A tyrosine on one strand, near a histidine and a leucine on another, was the landmark of this binding site. The target was a D-Ala-D-Ala carboxypeptidase family metallohydrolase from Massilibacteroides, possibly a single domain of it, and the binder was a helical miniprotein of 86 residues.

Target sequence: MKTKTEFSTNYSVRLSAHFRLEEFTYSRVAIEYGIINSPPPEAIEALRCLCVRLLEPIRTHCGDCPIHILSGYRCPALNKRVGGVATSQHLKGEAADLYMVDLQPLVQLLRSPDAPEFDQAIYYRHRGFIHLSFTSSGSNRRQLIYV

Starting binder: MDEEEILELFSEARHIFYFLAVEGKLDKEDAFAADILWEGFMDAYDDGEDIEPYIEKFRKLFKKVSKKNPKSFKKEKKYDEIDRYF

Backbone model:
């Protein structure tokens, strides 16, 4: 039995106009293996920066199409379980794997000079999603990789 | 069922839609429709507005898509709870 506070915390916390903290902490793998995927405050702030500086502008440029987060923050146990590298930006709340009904406008934007500042974008063409990252603590590379 | 429990079921259901869509077991457009309804539901929930229109629309969507691939939906851990409510 869950308490009312547990239900409210993740679902009610907004990071930006269209993004809530729950979207970035949800993980079917974490649920399956009983991993508590709770971000520390610094990861929450990194997620807020990711949303405000990158994901909201992308949503606007792509016609206000919803962006679904497949994977956001990963605690160390979760990152290890999914085979993530030890230096993954998901560990810091700086990255999200995202899905949209049509990824082509986003890919075109990321190739253009109009793209918001971003660190890394990895388009997994066969799996149909994009890994995106933003860092406020260093230089963003604007690196676009196709897999 | 109180509004917070409904919120949890709705959020879980829309995540299931996306995971099935990524696996090619559900049309992307149906997952997109679920997200639009969830955004509207959450805005209404936060503002203390009537949430029932979003629940009603999601119920219709859930019935439509679960009929298309019932075996895939029945494998999900929260399916019985979602199906019972929606």
């Amino acid at each position: 039995m869950k308490t009312k506070t547990e239900f409210s915390t993740n679902y009610s916390v907004r990071l930006s106009a269209h993004f809530r903290l729950e979207e970035f902490t949800y993980s079917r793998v974490a649920i399956e293996y009983g991993i508590i995927n709770s971000p520390p405050p610094e990861a929450i702030e990194a997620l807020r920066c990711l949303c405000v500086r990158l994901l909201e502008p992308i949503r606007t440029h792509c016609g206000d199409c919803p962006i679904h987060i497949l994977s956001g923050y990963r605690c160390p146990a979760l990152n290890k379980r999914v085979g993530g590298v030890a230096t993954s930006q998901h560990l810091k709340g700086e990255a999200a794997d995202l899905y949209m009904v049509d990824l082509q406008p986003l890919v075109q934007l990321l190739r253009s000079p109009d793209a918001p500042e971003f660190d890394q974008a990895i388009y997994y063409r066969h799996r149909g999603f994009i890994h995106l990252s933003f860092t406020s603590s260093g230089s963003n590379r604007r690196q676009l990789i196709y897999v | 069922m109180d509004e917070e429990e409904i919120l949890e079921l709705f959020s879980e259901a829309r995540h299931i839609f996306y995971f099935l869509a990524v696996e090619g077991k559900l049309d992307k457009e149906d997952a997109f429709a679920a997200d639009i309804l969830w955004e509207g539901f959450m805005d209404a929930y936060d503002d203390g507005e009537d949430i029932e229109p979003y629940i009603e629309k999601f119920r219709k969507l859930f019935k439509k898509v679960s009929k298309k691939n019932p075996k895939s939906f029945k494998k999900e851990k929260k399916y019985d709870e979602i199906d019972r409510y929606f």

All structures and effects on binding were computed, not measured. Each mutant carried edits to the binder and was compared with the parent, the best design up to that point.

## Asp35

With aspartate 35 to asparagine, the binder's predicted hold was about the same. Asp35, in the second helix, had only grazed the target's Pro66 and His68, and asparagine found no lasting partner. The charge seemed to matter little, and the parent was kept.

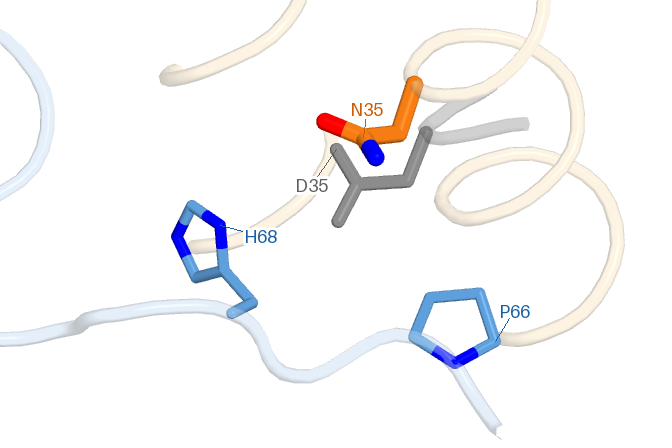
Aspartate 35 to asparagine near the target's Pro66 and His68, with the old side chain gray, the new orange and target residues blue. Each close-up shows one of several predicted models, with close polar atoms joined by dashes; only those that persist from model to model count as bonds in the text.

## Leu7, Asp43 and Asp46

Should leucine 7 to isoleucine, aspartate 43 to tryptophan and aspartate 46 to histidine be adopted, the prediction ran, the target would be held far more weakly. The mutant could not be placed reliably and was dropped. In the parent, first-helix Leu7 lay against the target's Tyr11, while both second-helix aspartates paired with the target's Arg14, and Asp46 also with its Arg20. Losing those charges was a plausible cause, though no edit was isolated.

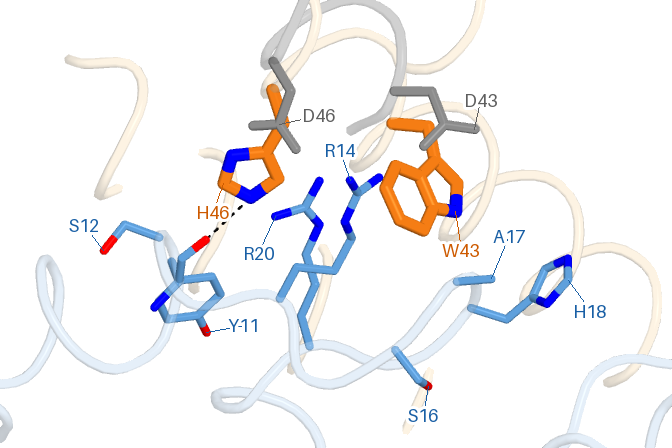
Aspartate 43 to tryptophan and aspartate 46 to histidine near the target's Arg14 and Arg20.

## Leu7, Val22 and Glu23

Put simply, leucine 7 to alanine, valine 22 to phenylalanine and glutamate 23 to aspartate made the modelled binder stick more tightly. In the first helix, Ala7 gave up the target's Tyr11, and Asp23 just brushed its Arg28. Where valine had reached the target's Leu70 and Tyr99, the larger ring extended to Arg127, Gly128 and Phe129 as well. This mutant became the parent, with the credit not yet separable.

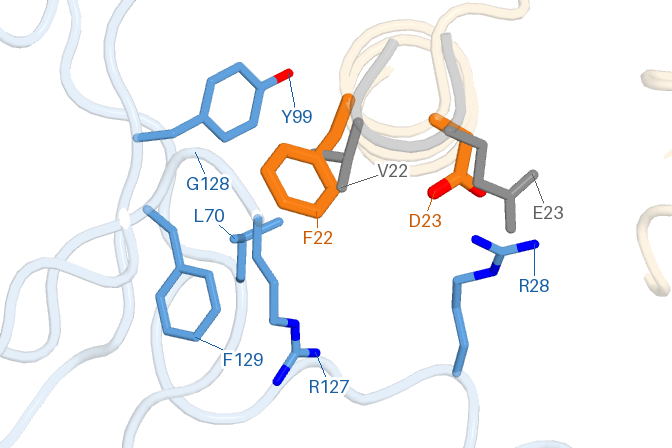
Valine 22 to phenylalanine and glutamate 23 to aspartate near the target's Arg28, Leu70, Tyr99 and Phe129.

## Phe22

Checked in silico, phenylalanine 22 to glutamate looked like a large downgrade. Glutamate scarcely met the target's Leu70 and Tyr99 and lost the ring's other partners. A carboxylate, costly to strip of water, probably suited this largely nonpolar patch poorly. Phenylalanine stayed.

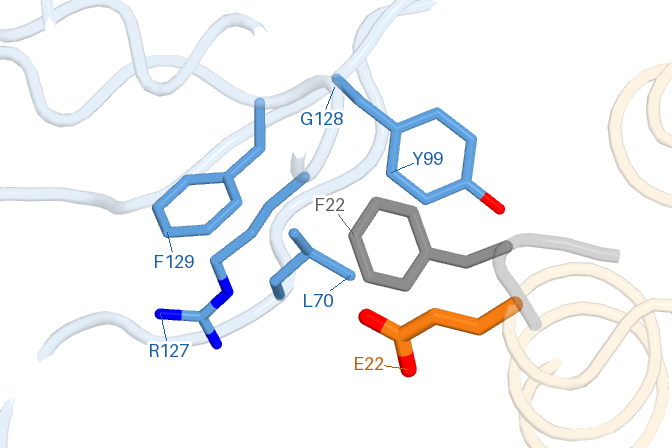
Phenylalanine 22 to glutamate near the target's Leu70, Tyr99 and Phe129.

## Phe22 again

Were the binder to take on phenylalanine 22 to valine, the expected result was a loss of binding. Valine still rested on the target's Leu70 and Tyr99 but fell short of Arg127, Gly128 and Phe129. This reversion isolated the ring's contribution and suggested that reach mattered as well as hydrophobicity. The parent stood.

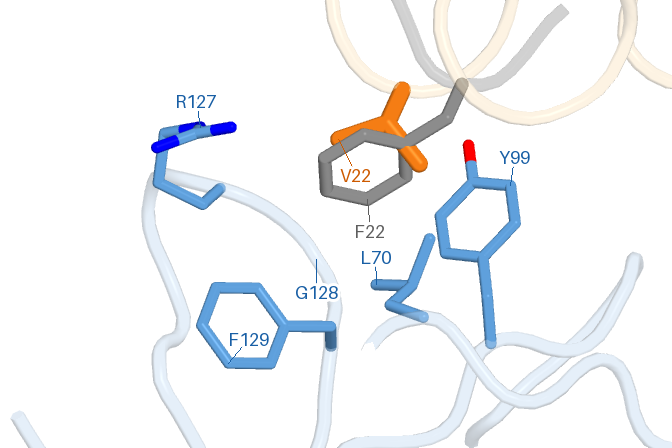
Phenylalanine 22 to valine near the target's Leu70, Tyr99 and Phe129.

## Phe32

Phenylalanine 32 to aspartate could be called a winner for predicted binding. The second-helix ring had lain against the target's Pro66, His68 and Val101. Aspartate kept Pro66 and formed a hydrogen bond to His68, so a polar partner for the histidine apparently outweighed the lost packing. The edit was carried forward.

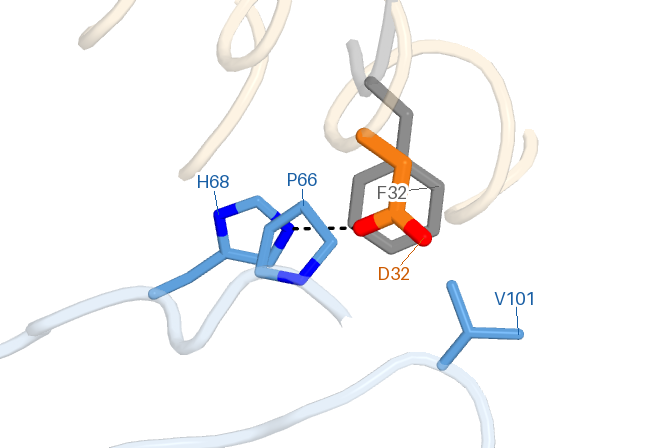
Phenylalanine 32 to aspartate near the target's Pro66, His68 and Val101.

## Ser11, His15 and Asp43

With serine 11 to lysine, histidine 15 to phenylalanine and aspartate 43 to glutamine, the predicted hold loosened greatly. No dependable binding arrangement emerged, and the parent remained. Its first-helix Ser11 and His15 had hydrogen-bonded to the target's Glu22, and its Asp43 had paired with the target's Arg14 and Arg20. Disrupting either polar network might have been responsible.

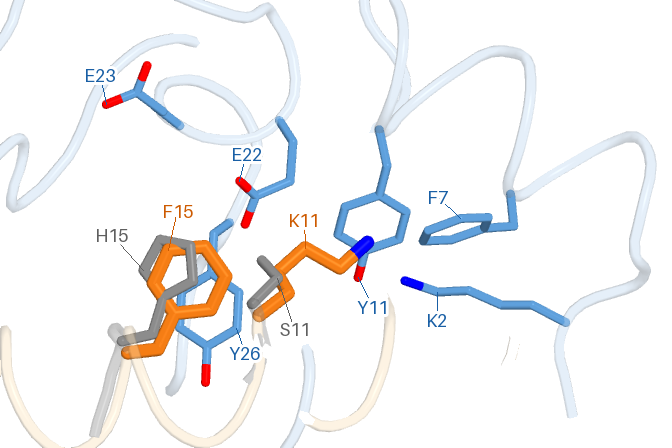
Serine 11 to lysine and histidine 15 to phenylalanine, laid onto the parent's pose near the target's Tyr11, Glu22 and Tyr26.

## Tyr18

Should tyrosine 18 to lysine be adopted, the prediction was that the target would be held far more tightly. This first-helix tyrosine had packed against and hydrogen-bonded to the target's His68. Lysine lay along the target's His68, Ile69 and Tyr99, kept a backbone hydrogen bond with Tyr99 and added one to the main chain of Ile69. Its flexible stem probably delivered the amine where a rigid ring could not reach. The binder's Asp23 also gained a salt bridge with the target's Arg28, and this mutant became the parent.

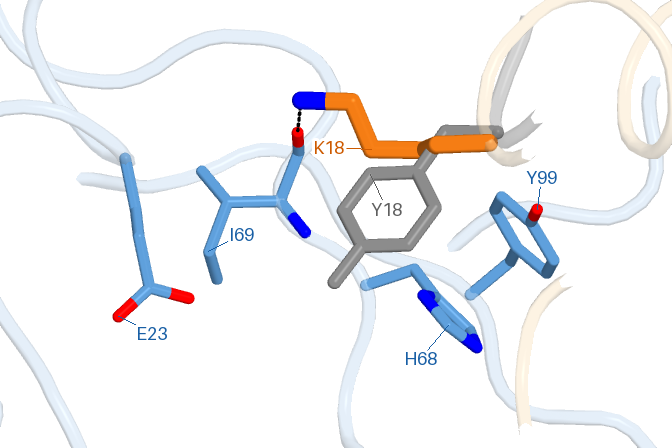
Tyrosine 18 to lysine near the target's His68, Ile69 and Tyr99.

## Met1, Ser11 and Phe22

Put simply, methionine 1 to phenylalanine, serine 11 to glutamine and phenylalanine 22 to lysine left the modelled binder sticking far less tightly. Its position was uncertain, and it was discarded. Terminal Met1 had had no regular partner, whereas Ser11 had bonded to the target's Glu22. Replacing the Phe22 ring with a charge near the target's Arg127 was a likely contributor, though not separately tested.

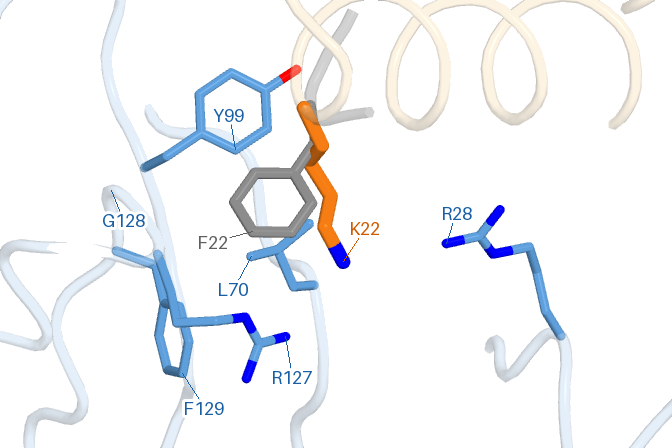
Phenylalanine 22 to lysine, laid onto the parent's pose near the target's Leu70, Tyr99 and Arg127.

## Asp46

Checked computationally, aspartate 46 to serine looked like a wash. Salt bridges to the target's Arg14 and Arg20 gave way to a hydrogen bond with Arg20. The binder's Asp43 still paired with those arginines, which perhaps cushioned the loss. The parent was retained.

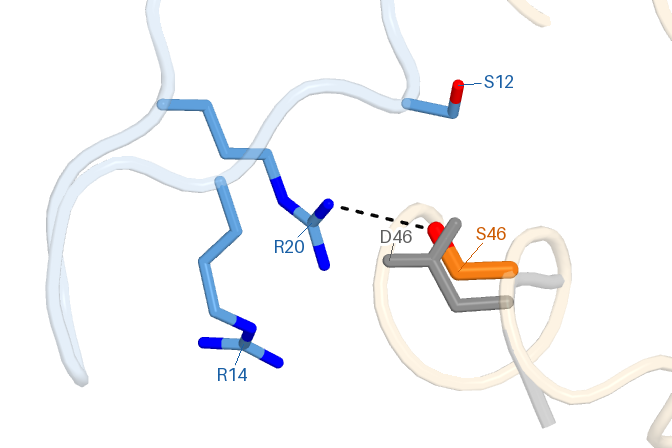
Aspartate 46 to serine near the target's Ser12, Arg14 and Arg20.

## Arg14

Were the binder to take on arginine 14 to glutamate, a large loss of binding was expected. This first-helix arginine had formed salt bridges with the target's Glu22 and Glu23. The mutant shifted on the target, and its glutamate hydrogen-bonded to the target's Tyr99 instead. Repulsion from the acidic pair was the natural inference, and arginine stayed.

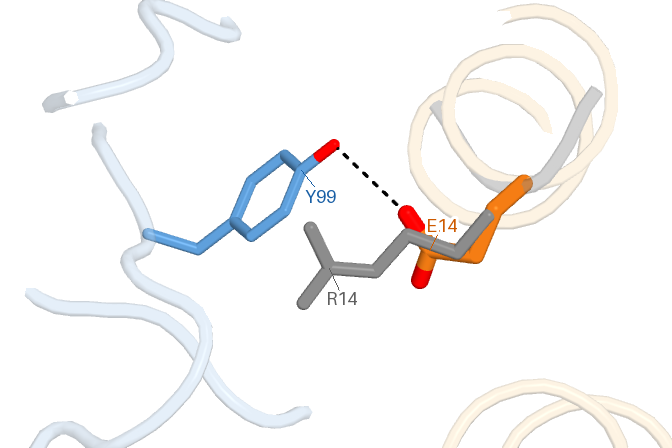
Arginine 14 to glutamate near the target's Tyr99, with the old binder laid onto the new pose.

## Glu12, Lys18 and Phe22

Glutamate 12 to proline, lysine 18 to phenylalanine and phenylalanine 22 to tyrosine together could be called a heavy loser for predicted binding. Proline, which tends to distort helices, lost the glutamate's hydrogen bond to the target's Tyr26. Phe18 lacked lysine's bond to the target's Ile69, and Tyr22 no longer met its Arg127 or Phe129. Any of these could have contributed, and none was kept.

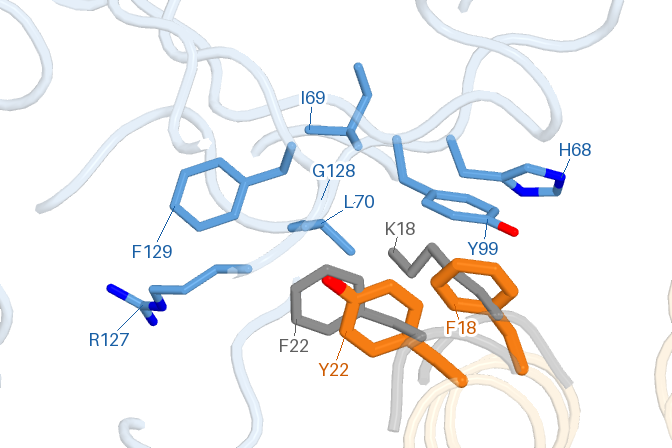
Lysine 18 to phenylalanine and phenylalanine 22 to tyrosine near the target's Ile69, Tyr99 and Phe129.

## Glu8

With glutamate 8 to glycine, the computed hold was essentially unchanged. Removing this first-helix side chain erased most of its contact with the target's Tyr11, which evidently contributed little. The parent stood.

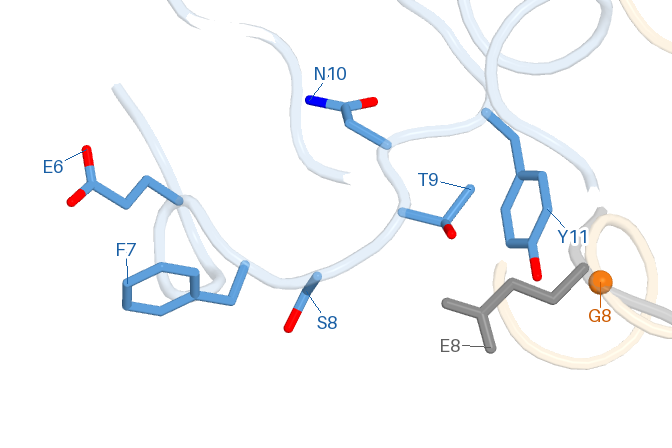
Glutamate 8 to glycine near the target's Phe7 and Tyr11.

## Glu12, Tyr45 and Glu81

Should glutamate 12 to histidine, tyrosine 45 to isoleucine and glutamate 81 to lysine be adopted, the target was expected to be held about equally tightly. Histidine reproduced glutamate's packing and hydrogen bond with the target's Tyr26. Positions 45 and 81, in the second and last helices, made no consistent contact before or after. The edits were set aside.

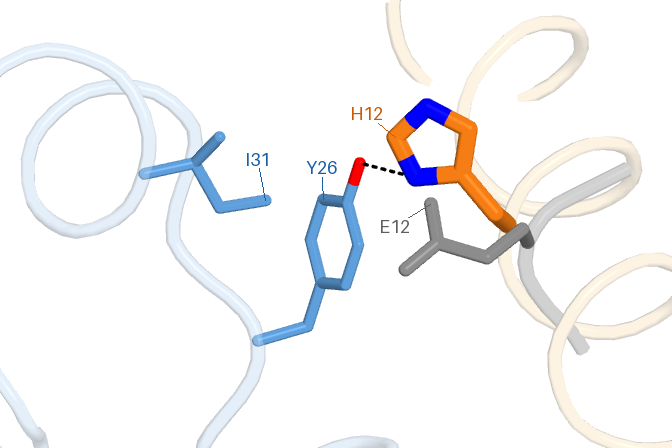
Glutamate 12 to histidine near the target's Tyr26 and Ile31.

## Lys77

Put simply, lysine 77 to glycine left the modelled binder sticking much as before. This loop residue had merely skimmed the target's Ile31, so there was presumably little to lose. The parent remained.

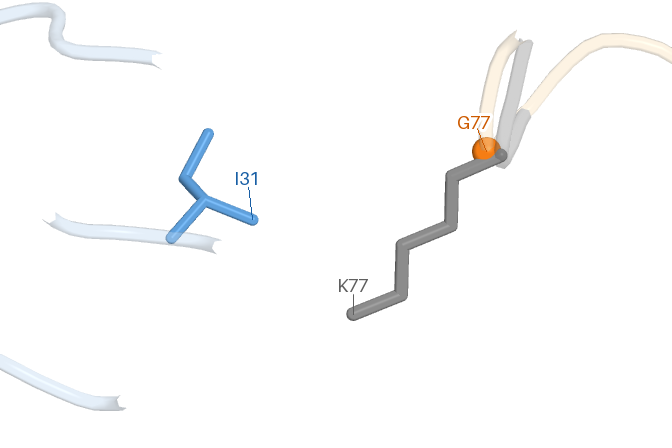
Lysine 77 to glycine near the target's Ile31.

## Glu12

Checked in silico, glutamate 12 to aspartate made little difference. The shorter acid lost the hydrogen bond to the target's Tyr26 and only brushed that ring and Tyr11, suggesting that the bond was dispensable. The edit was not adopted.

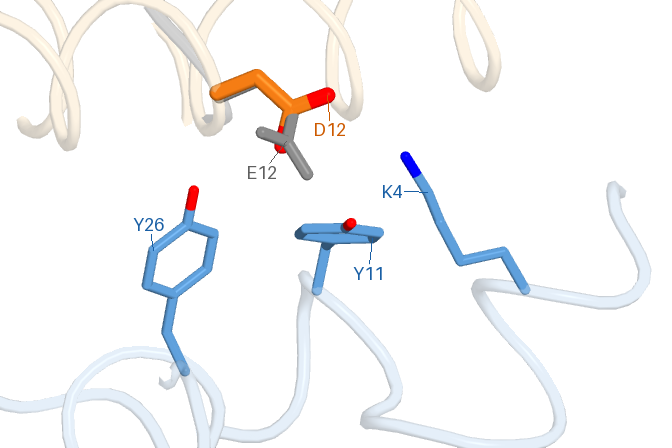
Glutamate 12 to aspartate near the target's Tyr11 and Tyr26.

## What the target wanted

The best design carried leucine 7 to alanine, tyrosine 18 to lysine, valine 22 to phenylalanine, glutamate 23 to aspartate and phenylalanine 32 to aspartate. Its interface was modelled with confidence, and it was predicted to bind far better than the starting design.

Final binder: MDEEEIAELFSEARHIFKFLAFDGKLDKEDADAADILWEGFMDAYDDGEDIEPYIEKFRKLFKKVSKKNPKSFKKEKKYDEIDRYF

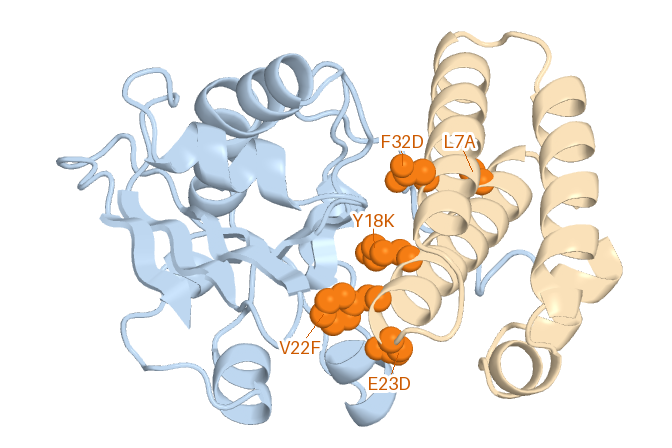
The final complex, with the target pale blue, the binder pale orange and side chains that differ from the start as orange spheres.

The predictions favored a binder with arginine at 14 against the target's Glu22 and Glu23, lysine at 18 reaching the target's Ile69 backbone, and phenylalanine at 22 spanning the target's Leu70, Tyr99, Arg127 and Phe129. At 32 they preferred aspartate, a hydrogen-bond partner for the target's His68, to phenylalanine.

Keeping the binder's Ser11 and His15 beside the target's Glu22, and its Asp43 beside the target's arginines, looked prudent, although these were changed only in combination with other edits. Binder positions 8, 35, 46 and 77 tolerated the single edits tried, and 12 accepted histidine or aspartate. The choices predicted to be worth avoiding were an acid at 14 and a small or acidic side chain at 22.